Q: How does a small protein grip a surface that mixes charged arginines, small polar side chains and a glycine loop, all of which water solvates well? The target is an excisionase family DNA binding protein from Serinibacter salmoneus, and the binder is an 89-residue minibinder.

Target: MIMSAVPHETALLSEPPTPALPVLLTYTQVADYLGVHTRTVTRLVASGELTAVCLSGGTRRITESAVVEMLERAEVAR

Starting binder: SRERVERRYRELLREFAEEEDPDLRDYMLDNLNIAYQMFLRGDESFTAESVEEQKAQFKEIFPDDDSEETAASLEAYLAFARLIVAALQ

Predicted structure:
Amino acid sequence: MIMSAVPHETALLSEPPTPALPVLLTYTQVADYLGVHTRTVTRLVASGELTAVCLSGGTRRITESAVVEMLERAEVAR
Amino acid sequence: SRERVERRYRELLREFAEEEDPDLRDYMLDNLNIAYQMFLRGDESFTAESVEEQKAQFKEIFPDDDSEETAASLEAYLAFARLIVAALQ
Repeated sequence: MIMSAVPHETALLSEPPTPALPVLLTYTQVADYLGVHTRTVTRLVASGELTAVCLSGGTRRITESAVVEMLERAEVAR
Repeated sequence: SRERVERRYRELLREFAEEEDPDLRDYMLDNLNIAYQMFLRGDESFTAESVEEQKAQFKEIFPDDDSEETAASLEAYLAFARLIVAALQ
């Protein structure tokens, strides 16, 4: 009687929506957090390692989640 | 006019693509493309005030002014952005 060792079928039920508004950061805020120059932040955006969003009026910002995702990738690559 | 904006966009695409500073080049090309796309869709959030905000952000990111080419690239972009503002009115 080996039963219920199949957790895959519960994925839909285990992911309730968690509303989270994105926290938007300037290039300077990201640079300060990472301890790098703002030019380094522009390189990360240009290479696609860090995703920027375009705000109303054409100004760009970086979401906090984009920074976290980049850092998570760097940890896995170690 | 729309034709005048498109002609200037193509000129700046070539000029910015030849920028030797790759950080400046990539940043300016992204700005140029975003501005042109906002123009094509008639995005009224593109205003004189938003152009000044873009100028301030540029100076925050590239505070080094020991390159006359950097200053020239910024001014060329700002002139283009103001052309878009006028064309959207």

A: It has to compensate for the water it displaces. Here the binder's helices 2 and 3 and nearby loops meet the target's helices and its strand and loop segment from C54 to R61. Every structure and change in binding discussed here is computed, not measured.

Q: What does the binder mutation I61P do?

A: It ranks worse than the start, which remains the incumbent. In helix 3, proline keeps isoleucine's contacts with target Y27 and T38 and adds T42, but binder Y27 and N31 lose hold of target R60. Its rigid ring may shift the fit.

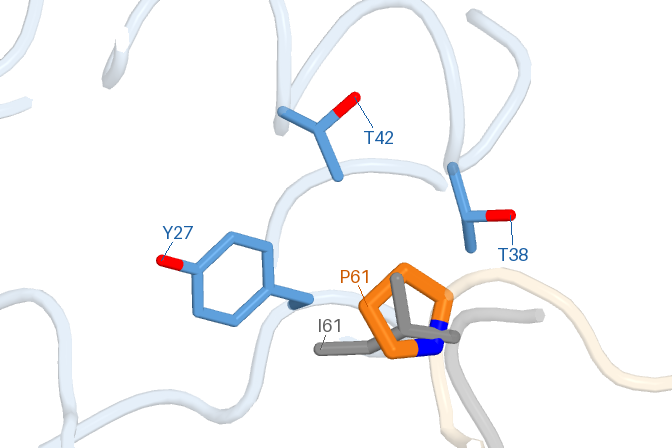
I61P beside target Y27, T38 and T42, with the old side chain gray, the new one orange and target residues blue. These views use one predicted model apiece and draw its polar contacts as dashes; some don't hold up in repeat predictions, and the text doesn't count them.

Q: What about Q57E, A72E and L83A together?

A: This candidate ranks worse. Position 57 in helix 3 trades a hydrogen bond to target R60's backbone for a salt bridge with R61, while binder Q54 leaves the glycine loop. The other mutations lie in helix 4, off the interface, but could affect folding, so blame stays unassigned.

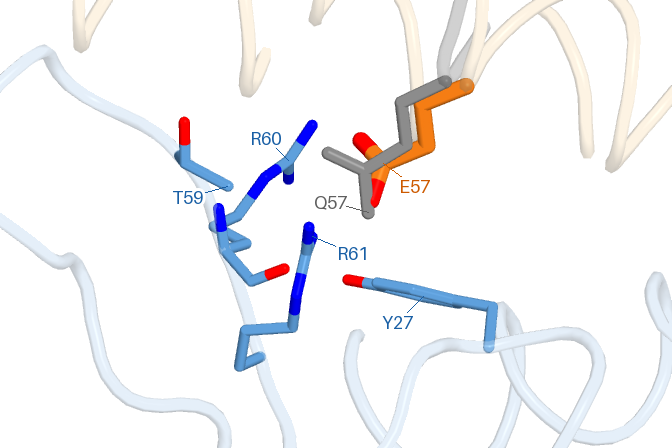
Q57E with target Y27, T59, R60 and R61.

Q: And I34V, in helix 2?

A: It ranks worse. Isoleucine rests against target C54 and R60, whereas valine only grazes C54 and G58. The missing carbon probably supplies useful reach.

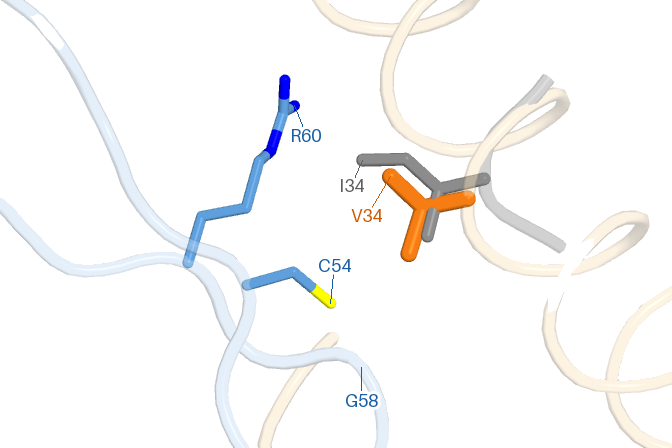
I34V near target C54, G58 and R60.

Q: How does E60F fare?

A: Worse than the incumbent. The helix 3 glutamate lies against target T28 and hydrogen bonds to it. Phenylalanine's ring cannot replace that bond and merely brushes T28 and T38, which may explain the drop.

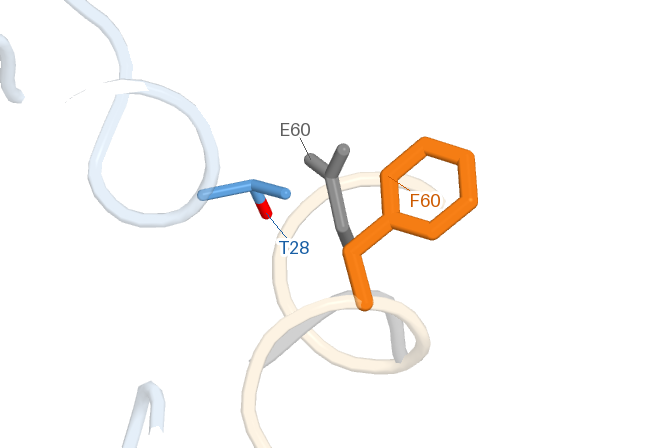
E60F beside target T28.

Q: What happens with F46Q?

A: The candidate ranks far worse, and its placement on the target becomes uncertain. This loop phenylalanine hardly meets target G57, so direct contacts don't explain the loss. It may support the binder's own fold.

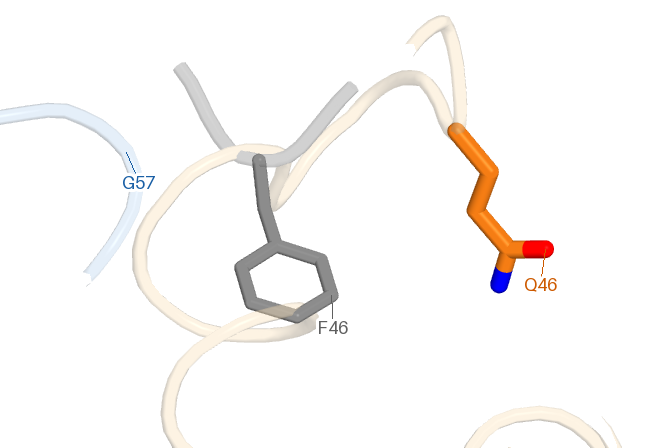
F46Q laid onto the earlier design's pose, near target G57.

Q: And Q57D alone?

A: It ranks better and becomes the incumbent. Aspartate exchanges the hydrogen bond to target R60's backbone for a salt bridge with R61, and binder E53 gains a hydrogen bond to target T59. Charge pairing plausibly helps. Glutamate also reaches R61, but its accompanying mutations prevent a fair comparison.

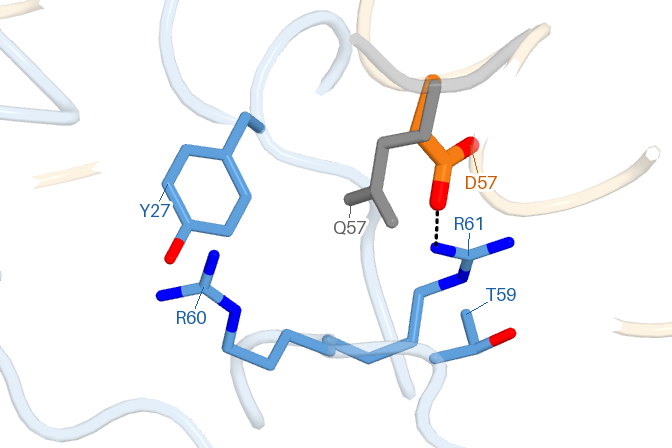
Q57D with target Y27, T59, R60 and R61.

Q: What comes of I34T, E53N and I61V?

A: A far worse ranking. In helix 3, N53 abandons target T59 and R61, while V61 retains isoleucine's partners. T34 still meets target C54 but swaps packing against R60 for a hydrogen bond, and binder Y27 and N31 lose R60. No single cause is isolated.

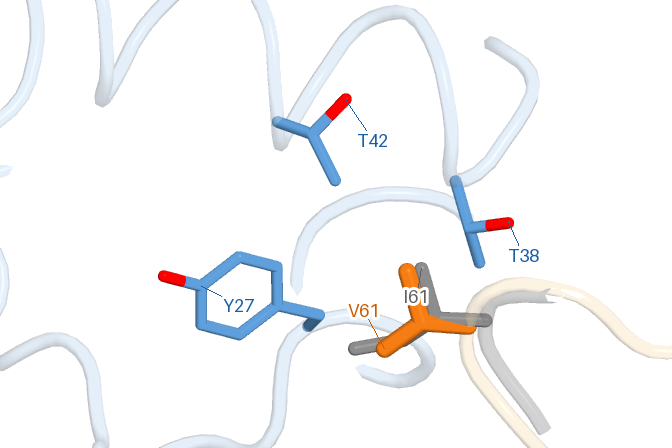
I61V among target Y27, T38 and T42.

Q: What about P63R, in the loop after helix 3?

A: This ranks better and is carried forward. Proline has no lasting target contact, and arginine only skims target T28 and T38, so the contacts leave the gain unexplained. A freer loop backbone is one possibility.

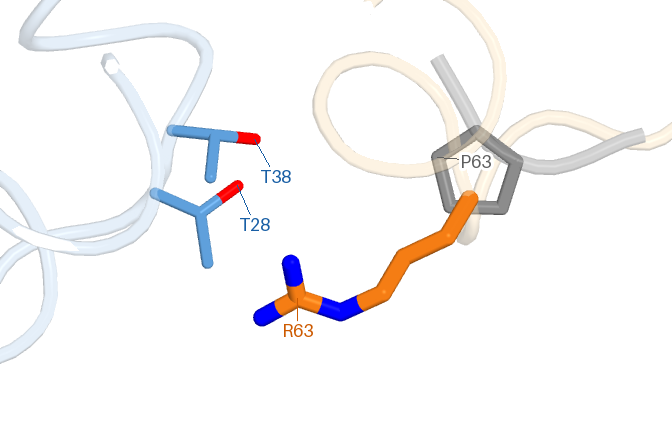
P63R near target T28 and T38.

Q: How do D21L, Y27F and M38R do?

A: Together they rank far worse. Loop residue 21 forfeits its salt bridge to target R39. In helix 2, F27 still touches target R60 but loses the backbone hydrogen bond to it and the contact with target Y27. R38 leaves the glycines to bond with target L55's backbone. Lost arginine pairing may contribute, since binder D23 also stops bridging to target R43.

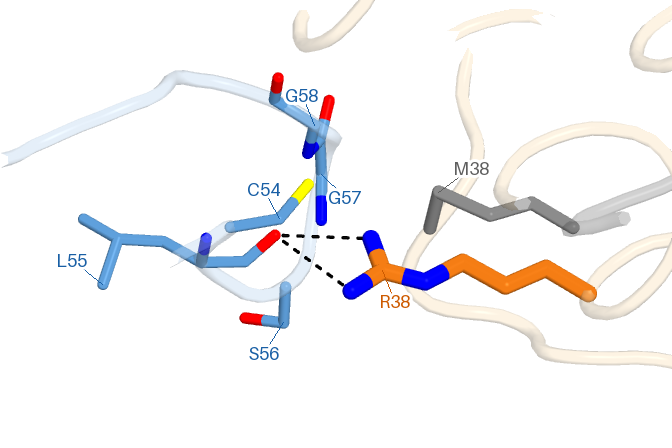
M38R along target C54, L55, S56, G57 and G58.

Q: And D23T?

A: It ranks worse. The helix 2 aspartate forms salt bridges with target R39 and R43, while neutral threonine simply leans on R39. Negative charge seems to matter here.

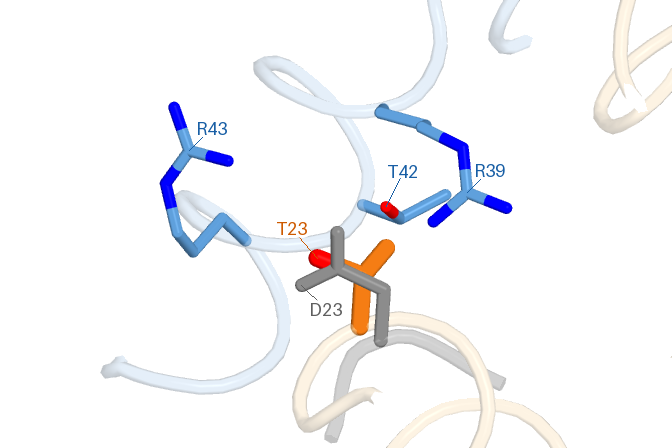
D23T with target R39, T42 and R43.

Q: Where does I61N land?

A: It ranks worse than the incumbent. Asparagine still meets target Y27, but the backbone hydrogen bond to T38 disappears. A polar amide probably fits beside that aromatic ring less well than isoleucine.

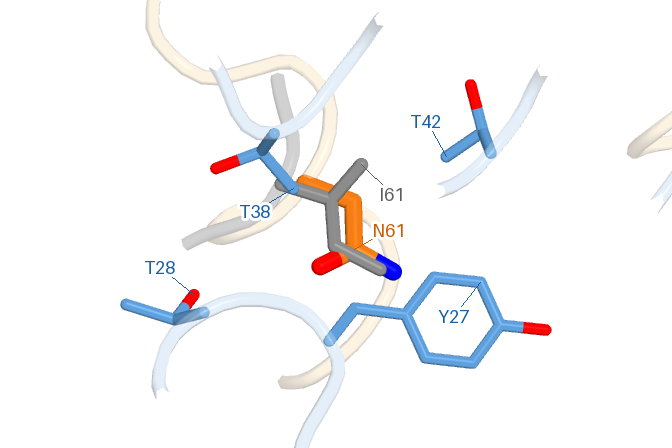
I61N among target Y27, T28, T38 and T42.

Q: What about M38L, D57Q and L74D?

A: That candidate ranks far worse, with no dependable placement from which to read contacts. D57Q removes the charge that pairs with target R61, and L74D might destabilize helix 4 by putting an acid in a hydrophobic position.

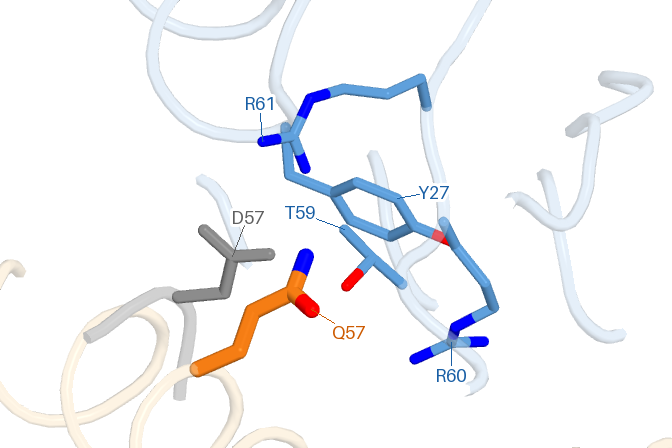
D57Q with target Y27, T59, R60 and R61.

Q: And M38L by itself?

A: It ranks about the same, and the incumbent keeps methionine. Leucine touches target G57 and G58 more lightly, apparently at little cost. That points toward D57Q, L74D or the combination as the previous candidate's trouble.

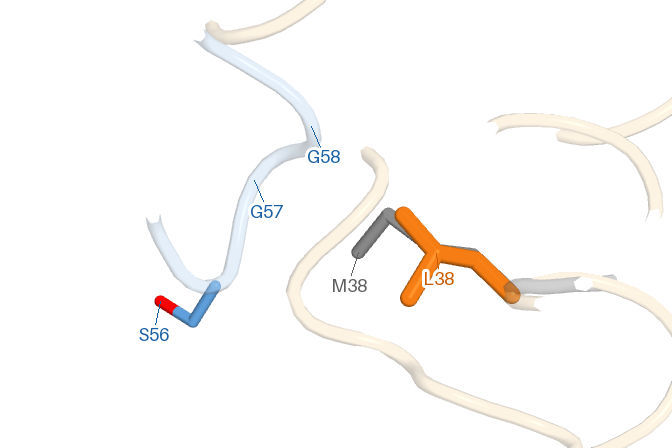
M38L beside target S56, G57 and G58.

Q: What do Y27W, I61Y and F62W do?

A: They rank far worse. The tryptophans preserve the old contacts, and Y61 adds others with target T28, V41 and T42, though binder E60 loses its hydrogen bond to target T28. The contacts don't account for so large a fall; the bulkier rings may strain the fit.

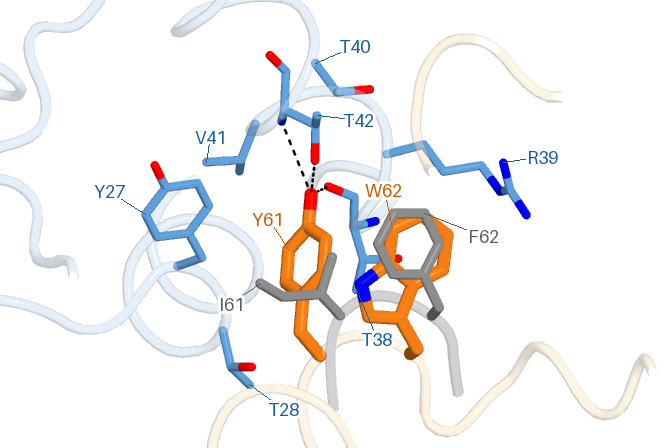
I61Y and F62W with target Y27, T28 and T38 through T42.

Q: How about Y27F, F62M and R63M?

A: This set also ranks far worse. F27 keeps target Y27 but exchanges R60 for T42. At the end of helix 3, M62 loses phenylalanine's packing against target R39, and M63 finds no steady partner. Binder D23 loses its R39 bridge too, suggesting that poorer arginine coverage hurts.

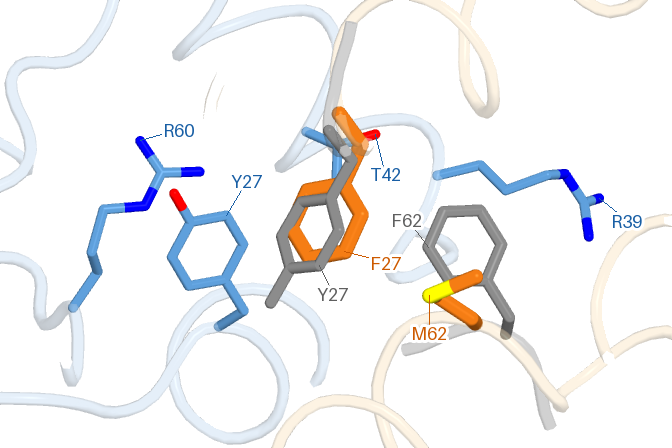
Y27F and F62M near target Y27, R39, T42 and R60.

Q: And Y27W, N31D and I61E?

A: The ranking is far worse. W27 keeps tyrosine's contacts, and D31 turns a hydrogen bond with target R60 into a salt bridge. E61 bonds to target T42 but leaves target Y27. A charge at that packing position could be costly, though tryptophan may share the blame.

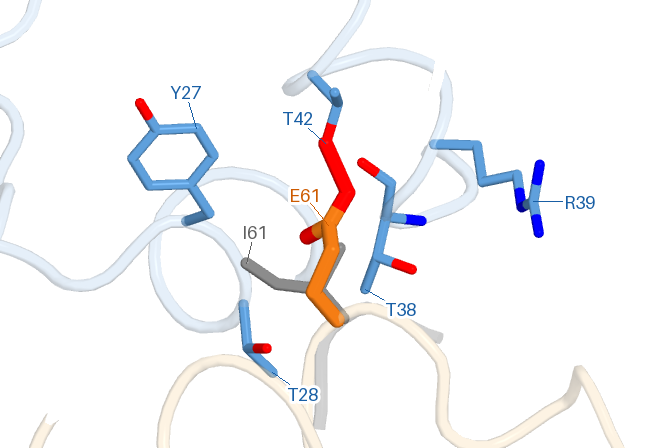
I61E among target Y27, T28, T38, R39 and T42.

Q: What does D21H do?

A: It ranks worse. The salt bridge to target R39 vanishes, and histidine makes no stable contact in its place. As with leucine here, the missing negative charge is a likely cost.

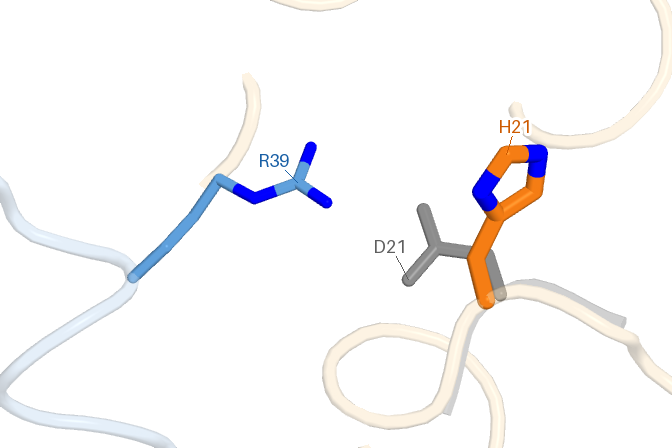
D21H near target R39.

Q: What about L24V, M28L and N31D, all in helix 2?

A: This candidate ranks better and takes over as incumbent. D31 again replaces the hydrogen bond to target R60 with a salt bridge. V24 newly grazes target R39, position 28 stays off the interface, and binder D64 gains a bridge to R39. The added charge pairing is a plausible cause, but N31D never appears alone.

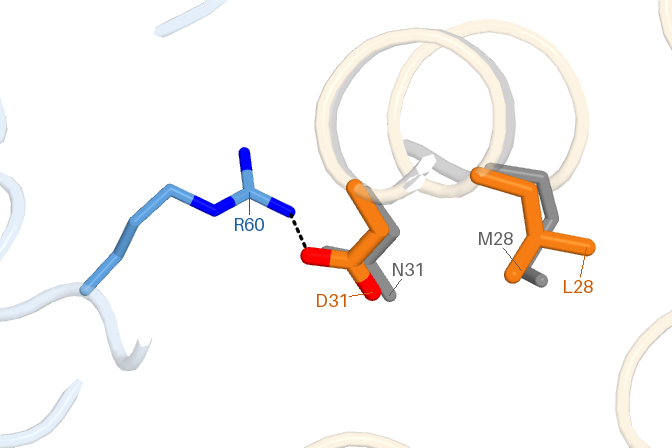
N31D and M28L with target R60.

Q: Which design is best overall?

A: The one carrying L24V, M28L, N31D, Q57D and P63R. It ranks far better than the start, with a confidently predicted interface.

Final binder: SRERVERRYRELLREFAEEEDPDVRDYLLDDLNIAYQMFLRGDESFTAESVEEQKADFKEIFRDDDSEETAASLEAYLAFARLIVAALQ

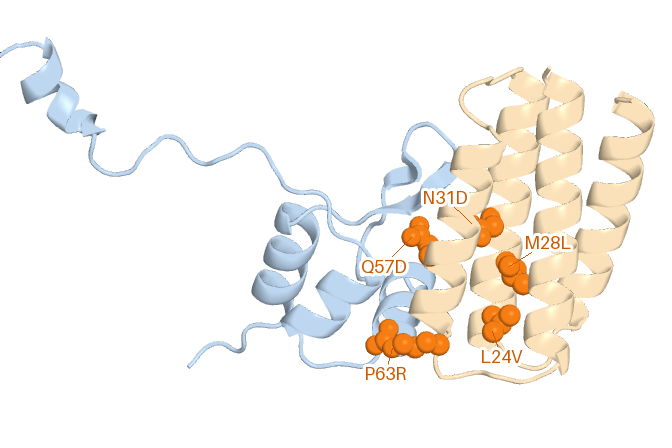
The final complex, with the target pale blue, the binder pale orange and side chains that differ from the start as orange spheres.

Q: So what does this target want from a binder?

A: The predictions favor acidic side chains facing its arginines. Binder D21, D23, D64 and D65 pair with target R39, and D23 also reaches R43. Binder D30 and D31 pair with target R60, and E53 and D57 with target R61.

They also favor well-fitted packing between those charges: binder Y27 against target Y27 and R60, I34 against target C54 and R60, I61 against target Y27, and F62 against target R39. The binder's polar S45, S50 and Q54 hydrogen bond to the backbone of target G57, while position 38 accepts methionine or leucine, and arginine is preferred to proline at 63.

In the binder, the predictions argue against removing the acids at 21 and 23, shortening I34, putting phenylalanine at 60 or making F46 polar. Isoleucine looks safest at 61, since every candidate that replaces it ranks worse, even when it adds contacts.